# Designing a minibinder for a GIY-YIG catalytic domain-containing protein

The target is a GIY-YIG catalytic domain-containing protein.

Target sequence: MERVIYVGDAKDVIKRILTNHCRGNVEGSAFRKHVAESMGYKIKTTYRSSGSKKVRIDHPNPSEAEKKITAYIRSGKWKYVICDSYEEAHDFQWYVIERLKPLLNKDCKAWNSKNFQRCQILLNQLESSKALDCEQLKNALSGPGVYVFYHTENLNYLGDK

Starting binder: QFNFDDDDDMDFEEFMRRFLQSLRQLRQQMGGRFSDDDEDFLSYAESIYDDAQTQGYTAEDQAIMRSYFRSTYQSLYQRYLRQQ

Every structure and every effect on binding described here is computed, not measured.

## Helix 2 near target N25, R48 and R56

What happens when the binder changes from S to I at position 47? This serine hydrogen-bonds to target N25, rests against E27, and has backbone hydrogen bonds with N25 and R56. Predicted binding is reduced, so the starting design remains the template, the best design so far and the basis for the next step. The variant cannot be placed reliably on the target, perhaps because isoleucine is bulkier and has no hydroxyl.

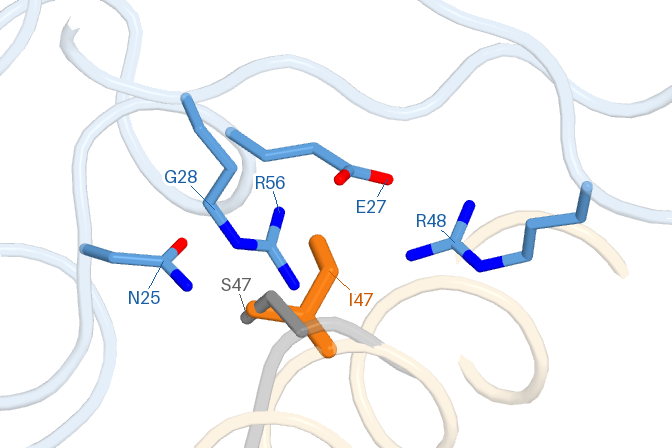
S to I at position 47 near target N25, E27 and R56, with the old side chain gray, the new one orange and target residues blue. In every panel, a dashed line is a polar contact in that particular model; the text follows the consensus of the predictions, so the two can differ.

How does D to E at position 50 fare? The aspartate forms salt bridges with target R48 and R56, while lying near the like charge of E27. Predicted binding is improved, and this variant becomes the template. Glutamate has the same partners, so the contacts do not explain the gain, though its extra methylene may let it reach the arginines more comfortably.

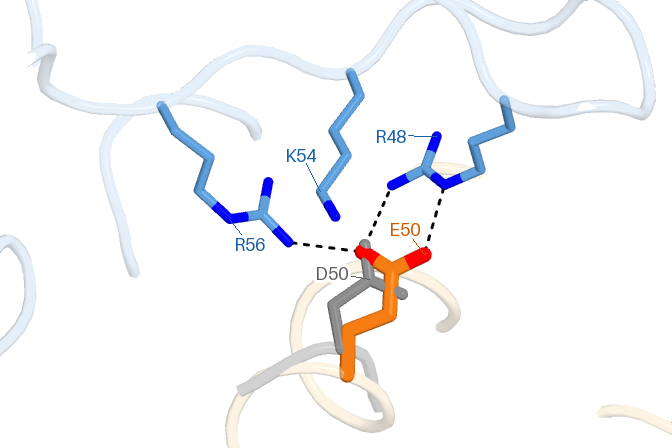
D to E at position 50, with target R48, K54 and R56.

What about E to K at position 50, where the glutamate pairs with target R48 and R56? The mutation is computed to be strongly unfavorable, and E50 stays. No dependable bound arrangement emerges. Lysine probably brings repulsion to a basic patch where either acidic residue finds attraction.

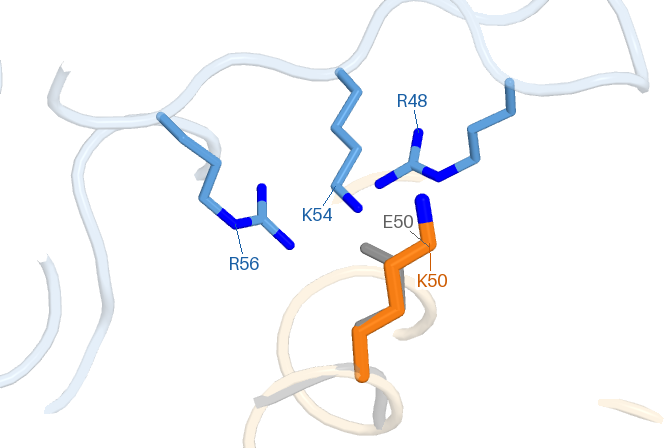
E to K at position 50, laid onto the earlier design's pose, with target R48, K54 and R56.

## Along helix 2

What follows from Y to L at position 44? The tyrosine lies against target N20 and G28. Predicted binding is greatly reduced, so the template keeps Y44. Leucine still touches N20 but loses G28, and a salt bridge between binder E60 and target R23 also disappears. Glycine leaves its backbone exposed, and a broad aromatic ring likely covers that surface better than the shorter leucine.

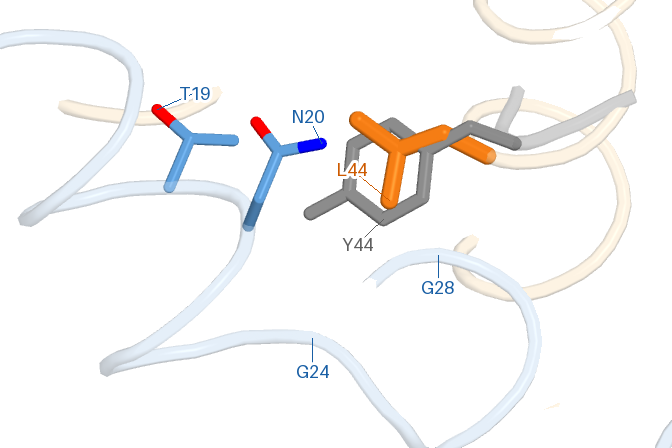
Y to L at position 44, with target T19, N20, G24 and G28.

Does D to E at position 40 matter? This aspartate has no lasting contact with the target. Predicted binding is essentially unchanged, and the mutation is not kept. Glutamate finds no steady partner either, which suggests that a longer acid offers little without a positive charge within reach.

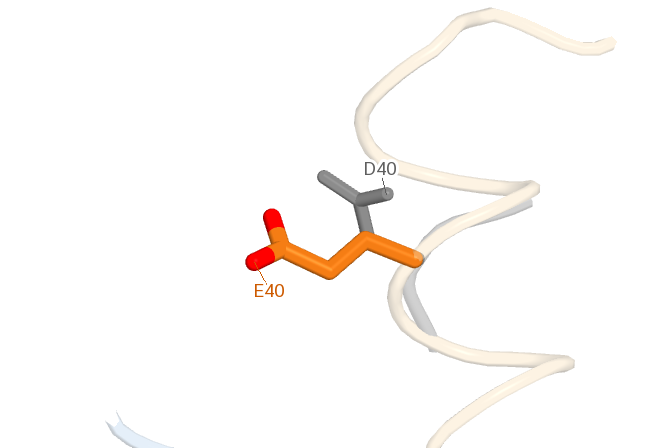
D to E at position 40, with no target residue close enough to be drawn.

How does the interface respond to S to R at position 43, where serine hydrogen-bonds to target E27? The change is computed to be favorable, and R43 joins the template. The arginine lies against target K53. Elsewhere, binder I64 gains contact with target T19, and E50 no longer sits close to target E27, while binder D37 loses a salt bridge to target K11 and M65 loosens from target R23. The long side chain's packing and the eased repulsion between acids may both contribute.

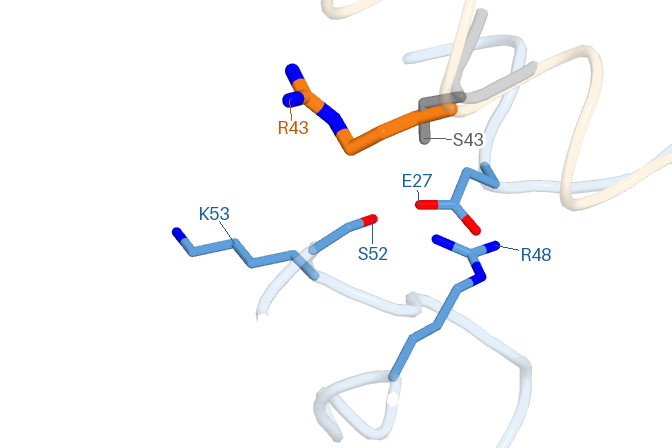
S to R at position 43, with target E27, R48, S52 and K53.

What does I to R at position 48 do? The binder's isoleucine only grazes target G24 and N25. Predicted binding is sharply reduced, and I48 is retained. Arginine hydrogen-bonds to the backbone of target T19, and the D37 salt bridge returns. However, binder Y44, E60 and I64 lose their contacts with target G28, R23 and L18, respectively, and E50 again approaches target E27. The long, charged side chain seems to disturb the surrounding fit at a cost that its hydrogen bond cannot repay.

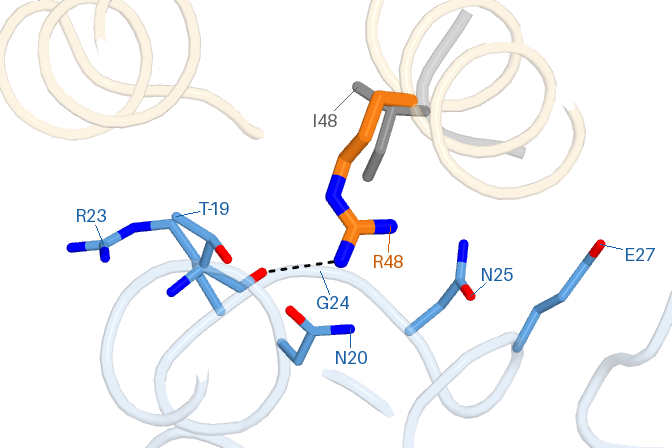
I to R at position 48, with target T19, N20, R23, G24 and N25.

## Helix 3 and target R23

What is the effect of D to W at position 61? The aspartate sits against target R23 and forms salt bridges with both R23 and R74. The mutation is computed to be highly unfavorable, leaving the template as it was. The binder's placement becomes uncertain. Tryptophan removes the negative charge and adds a large ring, and either change could disrupt the pairing with these arginines.

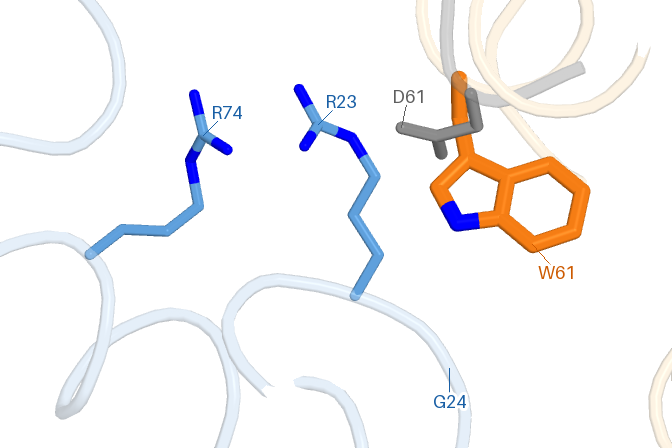
D to W at position 61, with target R23, G24 and R74.

And M to F at position 65, where methionine now only brushes target T19, R23 and G24? Predicted binding is improved, and F65 is carried forward. The ring settles against T19 and R23. Binder Q55 also gains a hydrogen bond to target S63, while I64 loses touch with target L18. A flat, rigid ring plausibly covers the threonine methyl and the arginine's hydrocarbon stem better than flexible methionine.

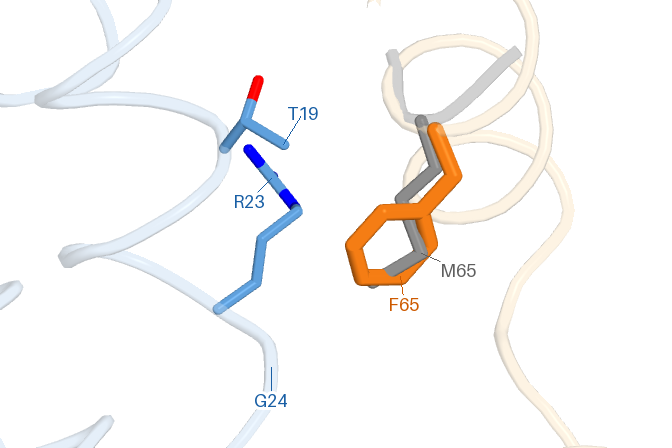
M to F at position 65, with target T19, R23 and G24.

## Around target G24 and N25, and the binder's connecting loop

What comes of D to M at position 51? In the template, this aspartate hydrogen-bonds to target N25. Predicted binding is greatly reduced, so D51 stays. Methionine touches N25 without that bond. Binder S47 gains hydrogen bonds to target E27 and R56, but E50 loses a salt bridge it had acquired with target K54 and sits near E27 again, and I64 loses target T19. The asparagine's amide apparently needs a polar partner here more than a nonpolar cover.

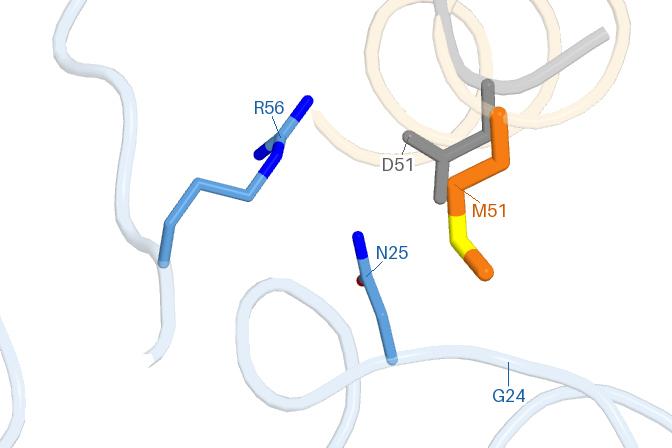
D to M at position 51, with target G24, N25 and R56.

Does G to E at position 56 make a difference? This glycine, in the loop between binder helices 2 and 3, makes no persistent target contact. Predicted binding stays about the same, and the template keeps glycine. The added carboxylate also lacks a stable partner, probably because it lies too far from the target.

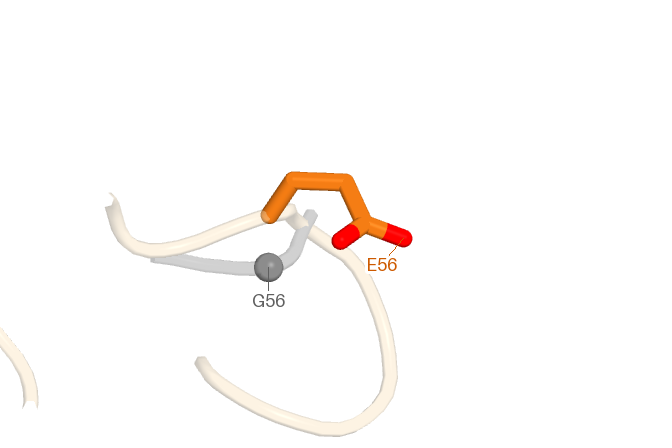
G to E at position 56, with no target residue close enough to be drawn.

How does F to Y at position 65 compare, given that phenylalanine rests on target T19 and R23? It is computed to be unfavorable, and F65 remains. Tyrosine keeps both contacts and adds a hydrogen bond to the backbone of target G24, so the contacts alone do not account for the loss. Stripping water from the hydroxyl, or making room for it, may cost more than the bond returns.

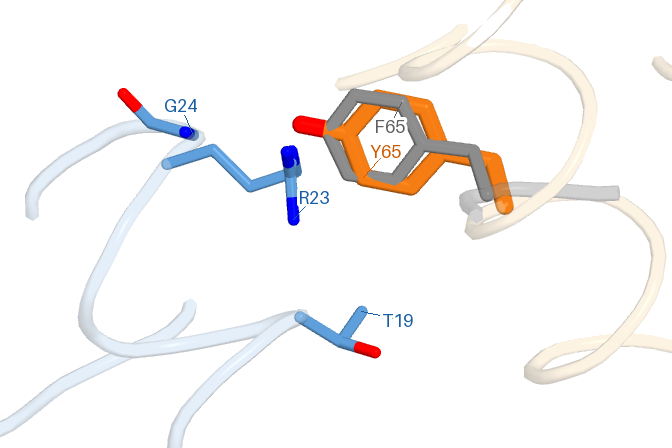
F to Y at position 65, with target T19, R23 and G24.

What about S to R at position 47, where serine still hydrogen-bonds to target N25 and touches E27? Predicted binding is severely reduced, and the template retains S47. As with isoleucine, the model cannot settle on how the binder sits. Arginine could in principle pair with E27, but both replacements are larger than serine, suggesting a tight site suited to a small polar residue.

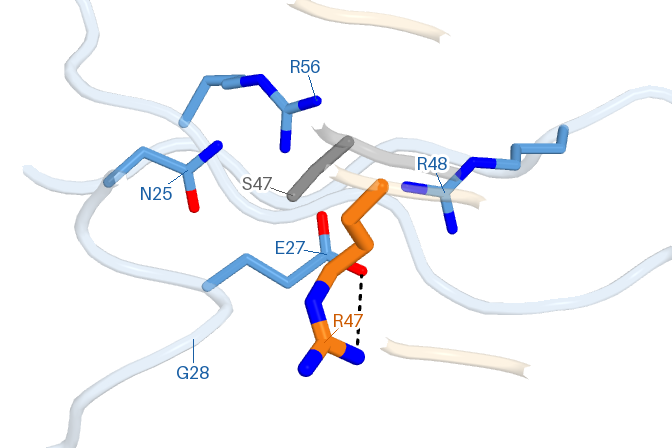
S to R at position 47, with target N25, E27, G28, R48 and R56.

## Helix 1

What happens with R to F at position 24? This binder arginine has no regular partner on the target. Predicted binding is about unchanged, and the mutation is set aside. Phenylalanine makes no steady contact either. Elsewhere, binder R43 gains a salt bridge to target E27, E50 rests against target R48, and Q55 loses its bond to target S63, shifts that appear to have little net effect.

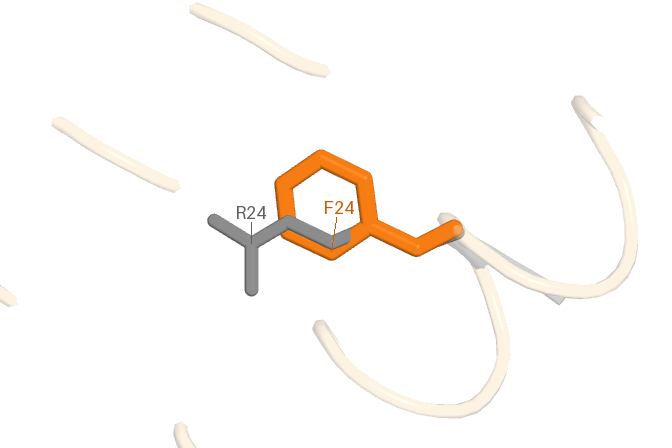
R to F at position 24, with no target residue close enough to be drawn.

What does F to L at position 19 change? The binder's phenylalanine has no sustained contact with the target. The mutation is computed to be roughly neutral, so F19 stays. Leucine likewise remains out of contact, while a hydrogen bond to target K15 passes from binder S67 to S71. Helix 1 seems to contribute little directly to the interface.

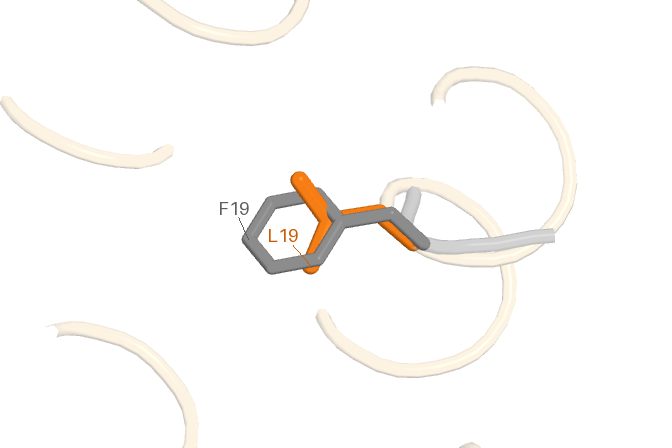
F to L at position 19, with no target residue close enough to be drawn.

## The assembled interface

The best design combines D to E at position 50, S to R at position 43 and M to F at position 65. Its predicted binding is greatly improved over the start, and its interface is modelled with confidence.

Final binder: QFNFDDDDDMDFEEFMRRFLQSLRQLRQQMGGRFSDDDEDFLRYAESIYEDAQTQGYTAEDQAIFRSYFRSTYQSLYQRYLRQQ

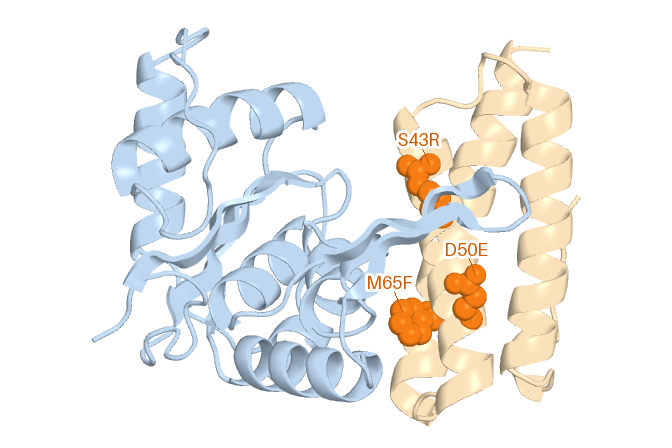
The whole final complex, with the target pale blue, the binder pale orange and side chains that differ from the start as orange spheres.

The predictions favor acidic binder residues opposite the target's basic patches: E50 facing R48, K54 and R56, and D61 facing R23 and R74. They favor aromatic rings at Y44, over target N20 and G28, and at F65, over T19 and R23. Target N25 is best served by the small S47 and the hydrogen-bonding D51, while position 43 does better with a long arginine reaching target K53 than with serine.

The models argue against bulk at position 47, lysine at 50, leucine at 44, arginine at 48, methionine at 51, tryptophan at 61 and an added hydroxyl at 65. The mutations tried away from the target, at 19, 24, 40 and 56, leave predicted binding about the same. At the interface, the predictions favor matching charge and shape over adding a hydrogen bond at the expense of fit.